Substitutions in a nanobody designed against thioredoxin

The starting design was a nanobody that sat against a thioredoxin from Gammaproteobacteria, using both its framework and its three binding loops, CDR1 to CDR3. All structures and binding outcomes described here were computed rather than measured.

Target sequence: MGIDGERYISGDNMKSLLKFEADWCGPCQQLKPIVKQHISDHPDVVLDTVNVDDPQRADLVVEHGVRAIPTLVLLEDGEVKARHQSTLPAPQLDVFVSQ

Starting nanobody sequence: EVQLQASGGGLVQPGGSLRLSCAASGITISTSVMSWYRQAPGKQREVVATIYVDGSTKYQDSVEGRFTISRDMAKNTVYLQMNSLKPEDTAVYFCNAIDVANGNLIYWGQGTQVTVSS

A model of the two together, with the target as the first chain:
Amino acid sequence: MGIDGERYISGDNMKSLLKFEADWCGPCQQLKPIVKQHISDHPDVVLDTVNVDDPQRADLVVEHGVRAIPTLVLLEDGEVKARHQSTLPAPQLDVFVSQ
Amino acid sequence: EVQLQASGGGLVQPGGSLRLSCAASGITISTSVMSWYRQAPGKQREVVATIYVDGSTKYQDSVEGRFTISRDMAKNTVYLQMNSLKPEDTAVYFCNAIDVANGNLIYWGQGTQVTVSS
Repeated sequence: MGIDGERYISGDNMKSLLKFEADWCGPCQQLKPIVKQHISDHPDVVLDTVNVDDPQRADLVVEHGVRAIPTLVLLEDGEVKARHQSTLPAPQLDVFVSQ
Repeated sequence: EVQLQASGGGLVQPGGSLRLSCAASGITISTSVMSWYRQAPGKQREVVATIYVDGSTKYQDSVEGRFTISRDMAKNTVYLQMNSLKPEDTAVYFCNAIDVANGNLIYWGQGTQVTVSS
């Protein structure tokens, strides 16, 4: 497996991280590099970034009961494992995703 | 306690107009991102119009040029003026606030029904 590039990791049986954000959101901008680094270090975690200004994704805010941005929702096998409101530093993100 | 009270819905013929109002209490709309969402039967909820803290606006393509979002800071109220209404605008309309000054907390109002039919 593996050839000349990294393969995408996907599947219903893996960890997914939903990140709710907006371009105008200051704390969201602080969280971006932290999450980007974490995903780079953990290719088994699938990131889905949901911009609350996107009309096609607005229903996810309601579905997941998102009460603030930024919000991270950890999914495992399609089930919500944990939620975190606000930004957080990298060590806390590591703990959050490890749940 | 935050409340967003949406009103102004109703039954209107195609080509008609309605003005929705969202009276806010417990938050200050001048430091919030205010939006109107809508949800038609069997469809996903979608953002229709947004007015940002700086007063700039954004519209869904299907309503741009027909709908106008605005604010009255003195009344702490957000409006959606809906002109040239079409049957596809039929939906429950919801007011939404993101309180930028207080942790980007998100609040929803109760829906108001808009029905466009002949």

Residues are numbered sequentially along each chain, without an antibody numbering scheme. The binder's V33, Y52, I98 and V100 gathered around the target's W24, and Y52 also hydrogen-bonded to target D53. In CDR3, N104 and I106 lay along the target loop from V66 to I69. From the framework, Y37, Q44 and V47 met the target's A58, D59 and P55 respectively, while R45 and W108 rested against its V62. Each round made substitutions in the best design so far and was judged against it.

Round 1 tried S56T in CDR2, and with it included, the binder was predicted to track the starting design closely. Neither serine nor threonine made a lasting contact with the target, so the added methyl group probably had nothing to act on. S56 stayed.

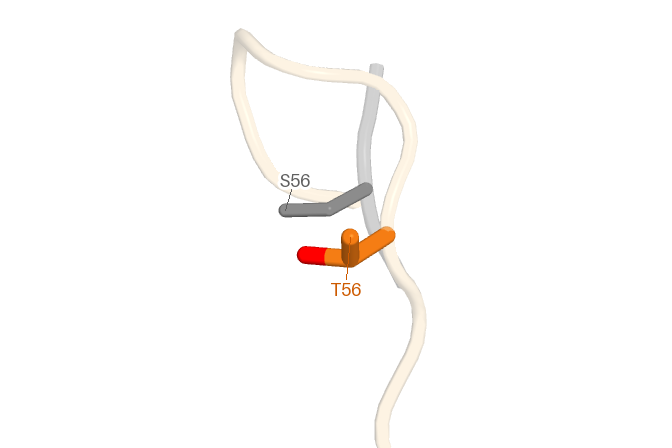
S56T, with the old side chain in gray and the new one in orange; target residues, blue in close-ups, are too distant to appear here. These views use one predicted model apiece and draw its polar contacts as dashes; some don't hold up in repeat predictions, and the text doesn't count them.

Round 2 made I106V in CDR3, and its predicted effect on binding was strongly unfavorable. Isoleucine had nestled against the target's V66, R67 and A68, with a hydrogen bond between its backbone and that of R67. The valine variant could not be placed reliably on the target. Valine offers the same backbone groups but is a carbon shorter, which suggests that the fit of the side chain helped hold this pairing together. I106 was retained.

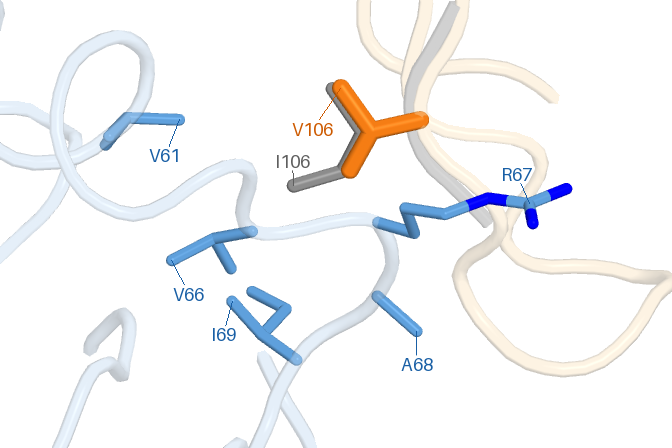
I106V laid onto the earlier design's pose, with target V61 and V66 to I69.

With Y52F in round 3, the modelled association seemed to hold. Removing the hydroxyl from this CDR2 tyrosine cost the hydrogen bond to target D53, but the ring still lay against W24 and D53. The bond apparently added little, as can happen when water serves equally well as a partner. With nothing gained, the substitution was set aside.

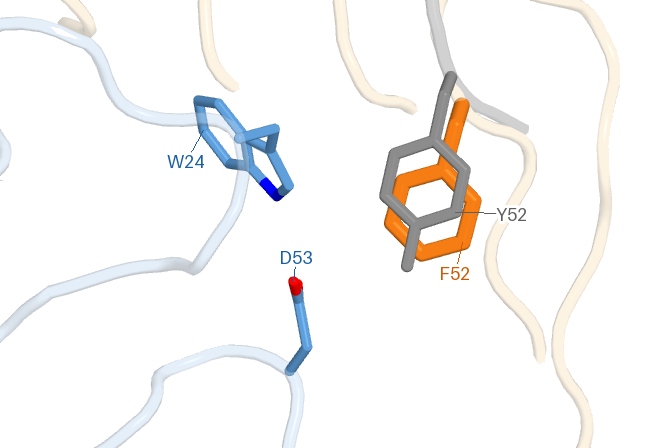
Y52F beside target W24 and D53.

The variant of round 4, carrying I98D and L105N in CDR3, was dropped, as it was predicted to bind far worse. I98 had leaned on target W24, whereas L105 had only grazed the target's R67, A68 and Q85. No dependable binding arrangement emerged afterward. Putting a charge where a nonpolar side chain had met tryptophan was a plausible cause, though the two substitutions were not separated.

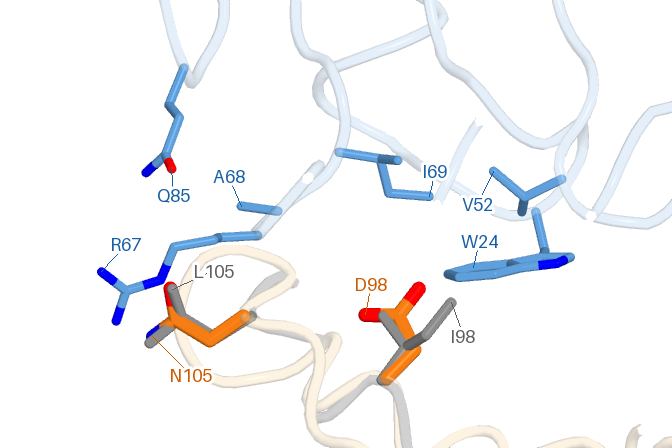
I98D and L105N laid onto the earlier design's pose, near target W24, R67, A68 and Q85.

In round 5, V33W in CDR1 pushed predicted binding sharply downward. The small valine had touched target W24, and with tryptophan in its place the binder's position became uncertain. Several binder side chains already surrounded W24, so there was probably too little room for a bulky ring. V33 remained.

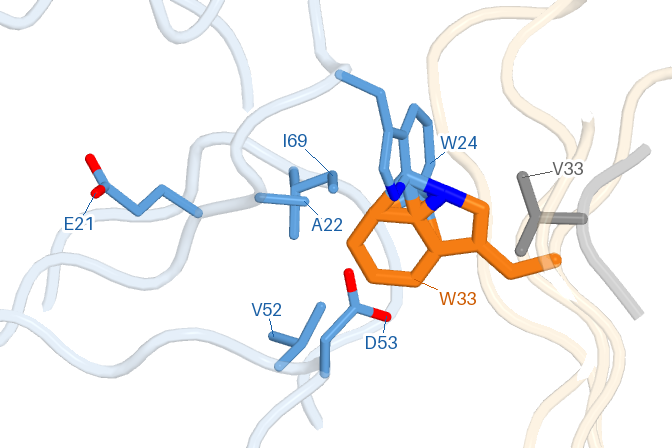
V33W among target residues including W24, V52, D53 and I69.

Round 6 combined Y52R with I106L, and with both included, the binder was expected to fall far short of the starting design. Y52 had engaged target W24 and D53, and I106 the target's V66 to A68, but the variant gave no trustworthy pose to compare. Arginine exchanges a ring for a flexible, charged chain, and leucine branches at a different carbon from isoleucine. Either could have spoiled the fit, and neither was kept.

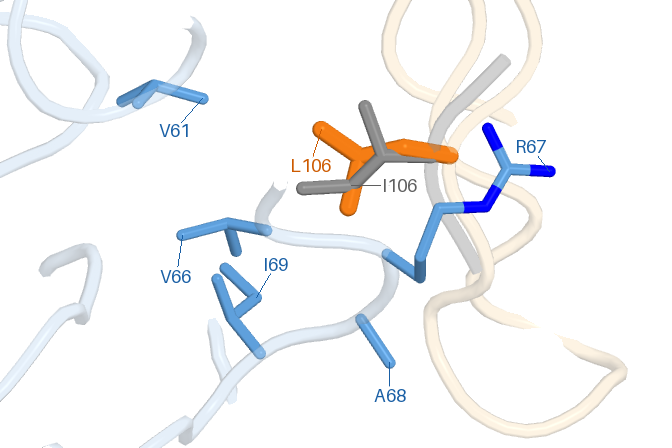
I106L beside target V61 and V66 to I69.

Round 7 tested Y52H, and the computed effect was favorable. Tyrosine had pressed against target W24 and D53 and hydrogen-bonded to the latter, while histidine only brushed them, so the contacts did not explain the gain. A smaller, polar ring may simply have been easier to accommodate beside the aspartate. This variant became the best design so far.

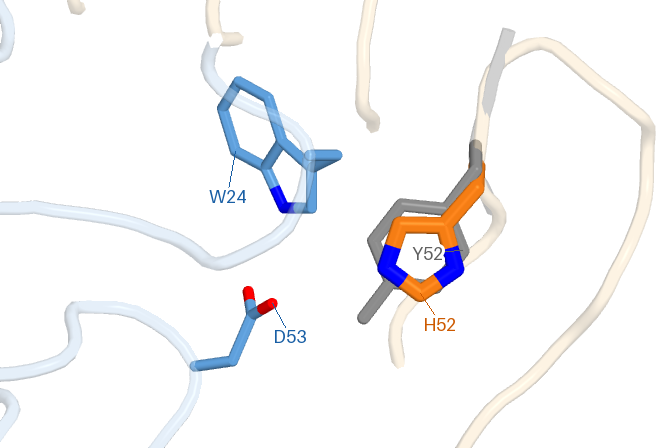
Y52H beside target W24 and D53.

With N104F in round 8, the predicted association seemed to improve. The CDR3 asparagine had rested on target I69 and shared a backbone hydrogen bond with it. Phenylalanine kept both interactions and also reached the target's W24, C25 and P27. These residues offer a largely nonpolar surface, and covering it with an aromatic ring likely supplied the gain. F104 was carried forward with H52.

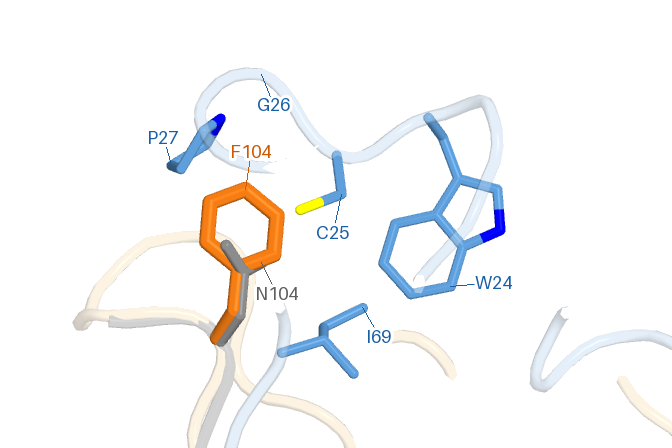
N104F with target W24, C25, G26, P27 and I69.

The variant of round 9, with K58L in CDR2 and F104Y in CDR3, was a keeper, predicted to bind better. Lysine had hydrogen-bonded to the backbone of target D53, and leucine lay against that residue instead. Tyrosine preserved the contacts of phenylalanine, including the backbone bond to target I69, with no new bond evident for its hydroxyl. Neither substitution could be credited alone, and both joined H52 in the best design so far.

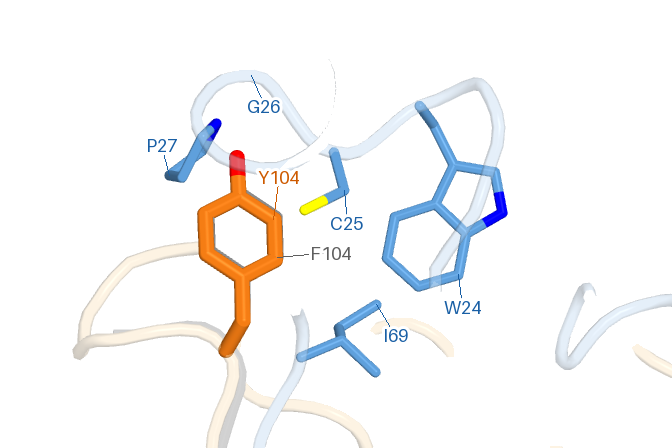
F104Y with target W24, C25, G26, P27 and I69.

Round 10 paired H52R with I106F, and a binder carrying both was predicted to underperform the best design so far by a wide margin. By this stage H52 touched target W24 and hydrogen-bonded to D53; arginine traded these for a salt bridge to D53. F106 kept the contacts of isoleucine and added the target's V52, V61 and I69. Extra contacts need not mean a better fit, and crowding or the lost W24 contact may have outweighed them. Both substitutions were discarded.

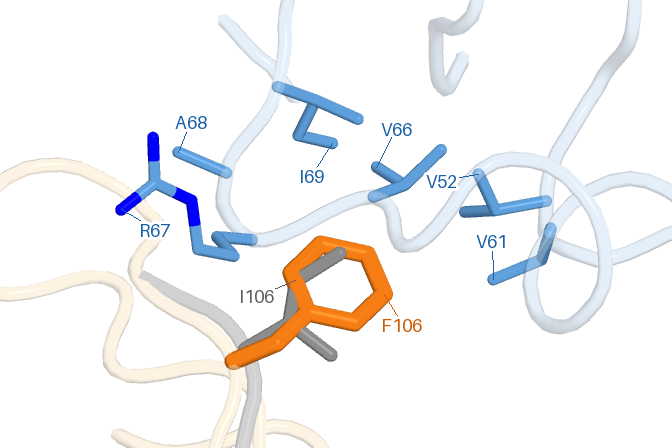
I106F among target V52, V61 and V66 to I69.

Round 11 brought V33F and L105I, whose modelled effect was strongly unfavorable. F33 still met target W24 and now reached D53, while I105, like leucine, only skimmed the target's R67 and A68. Elsewhere, the binder's H52 lost its hydrogen bond to D53, and its L58 lost contact with that residue too. The larger ring may have displaced these neighbours, which would fit the result for V33W, though L105I could have contributed. The pair was not kept.

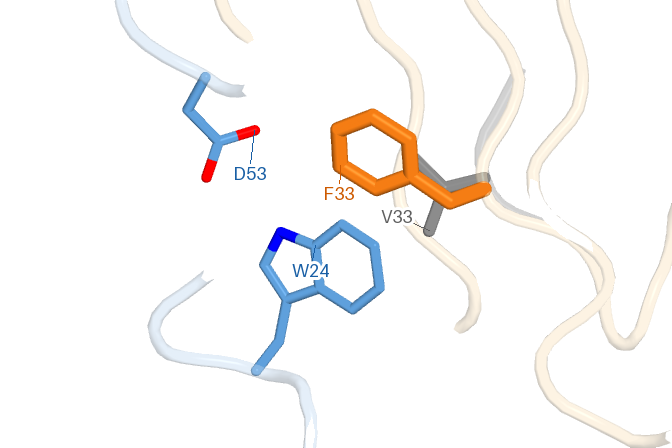
V33F beside target W24 and D53.

With V100M and Y104W in round 12, the computed association seemed to deteriorate. Methionine touched target W24 as valine had, and tryptophan retained the tyrosine's contacts with the target's W24, C25, P27 and I69, backbone bond included. Both CDR3 side chains had grown, but their unchanged partners left the decline unexplained. V100 and Y104 stayed.

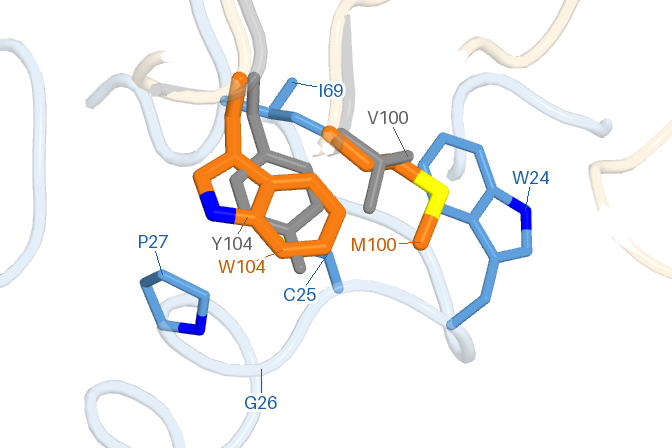
Y104W and V100M with target W24 to P27 and I69.

The L58I and Y104W variant of round 13 was dropped, with far worse predicted binding. Isoleucine still met target D53, and tryptophan again covered the same target residues as tyrosine, so the contacts offered no clear cause. Appearing in two weaker variants cast suspicion on Y104W, but it was never tested alone.

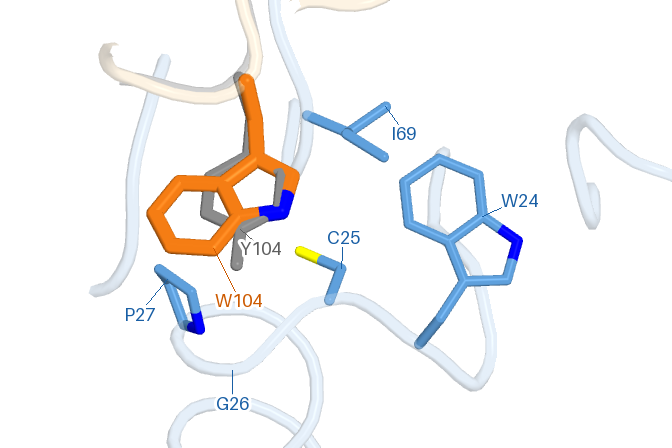
Y104W with target W24 to P27 and I69.

In round 14, V100L and L105E left predicted binding basically where it was. Leucine took over the valine's contact with target W24. Glutamate, like the leucine it replaced, made only glancing contact with the target's R67 and A68, and no salt bridge appeared. An opposite charge nearby is of little use unless the side chains are positioned to meet. The best design so far was unchanged.

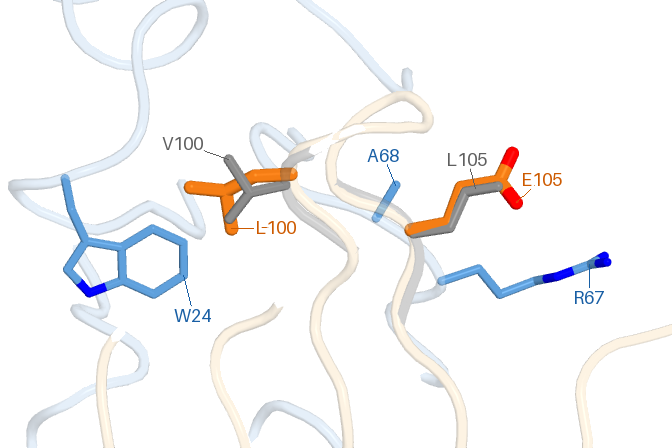
L105E and V100L with target W24, R67 and A68.

Round 15 introduced T50Y and H52L in CDR2, and with these included, the binder was expected to lag far behind the best design so far. T50 had scarcely reached target D53, while H52 had hydrogen-bonded to it and touched W24. The variant had no convincing placement on the target. Tyrosine may have been too large for position 50, or leucine a poor stand-in for a flat, polar ring. Neither was adopted.

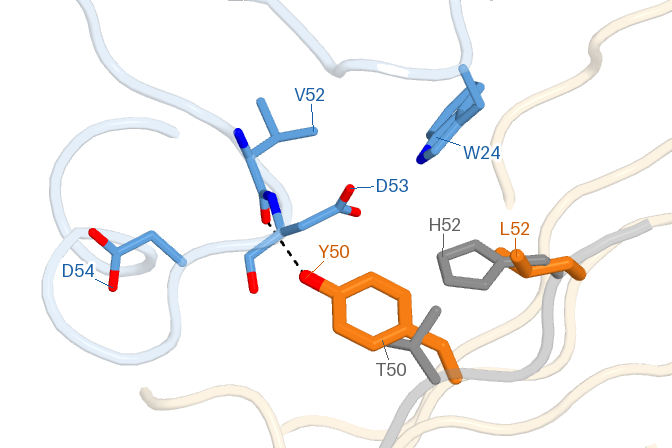
T50Y and H52L near target W24, V52, D53 and D54.

Round 16 made I98L and L105I, and the predicted effect was strongly unfavorable. L98 kept the contact with target W24 and added one with I69, while I105 stayed at the fringe of the target's R67 and A68. These contacts did not account for the loss. Both substitutions only moved a branch point, so a change in the preferred shape of CDR3 was one possibility. I98 and L105 remained.

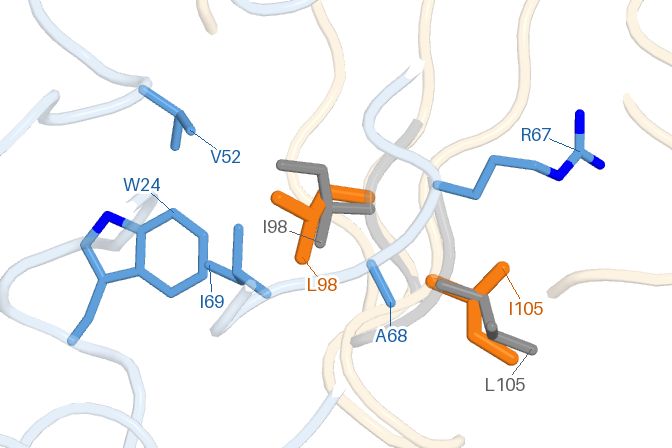
I98L and L105I near target W24, V52 and R67 to I69.

With I98D and Y104F in round 17, the modelled association seemed to deteriorate greatly. I98 had met target W24, and Y104 the target's W24, C25, P27 and I69, but the variant could not be positioned with any confidence. Phenylalanine had served well at 104 in round 8, and I98D had accompanied a similar loss in round 4, so the aspartate was the likelier cause. Neither substitution was carried forward.

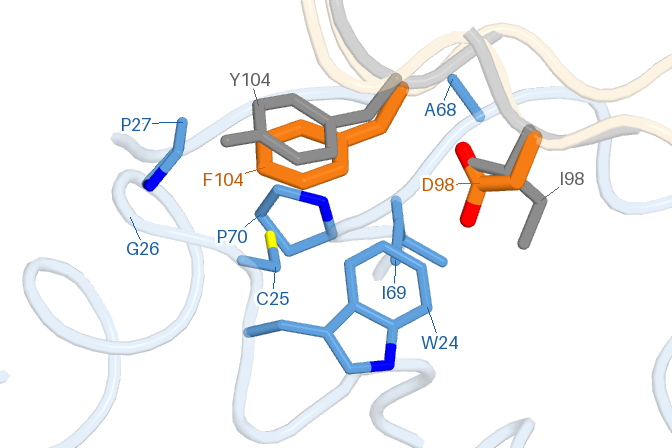
Y104F and I98D laid onto the earlier design's pose, near target W24, C25, P27 and I69.

The best design overall was the one from round 9, which differed from the start by Y52H, K58L and N104Y. It was predicted to bind far better than the starting design, and its interface was modelled with confidence.

Final nanobody sequence: EVQLQASGGGLVQPGGSLRLSCAASGITISTSVMSWYRQAPGKQREVVATIHVDGSTLYQDSVEGRFTISRDMAKNTVYLQMNSLKPEDTAVYFCNAIDVANGYLIYWGQGTQVTVSS

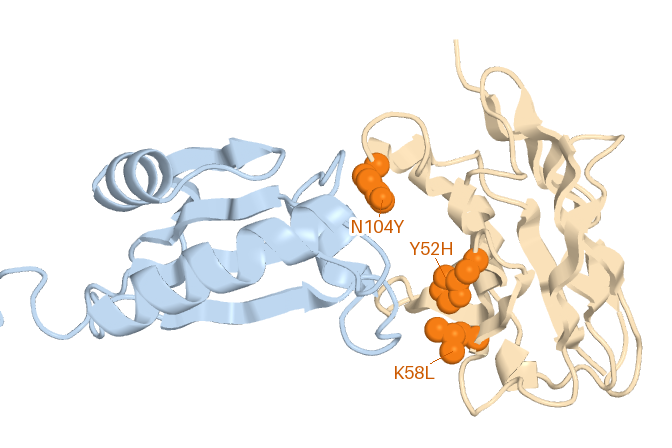
The whole final complex, with the target in pale blue, the binder in pale orange and its changed side chains H52, L58 and Y104 as orange spheres.

For this target, the predictions favored a binder that surrounded W24 with compact nonpolar side chains, supplied by V33, I98 and V100. They favored phenylalanine or tyrosine at binder position 104, spanning the target's W24, C25, P27 and I69, and isoleucine at 106, with these two positions making backbone hydrogen bonds to target I69 and R67. Beside target D53, histidine was the preferred residue at binder position 52, while leucine at 58 was supported only as part of a pair. The framework contacts along the target's P55 to V62 persisted but were never varied.

The predictions argued against shortening the binder's I106 or placing a large ring at 33. Less directly, because the evidence came from paired substitutions, they disfavored aspartate at 98, arginine at 52, tryptophan at 104 and isoleucine at 105. The clearest predicted gain with a visible explanation came from covering more of the nonpolar surface beside target W24 while leaving the backbone pairing intact.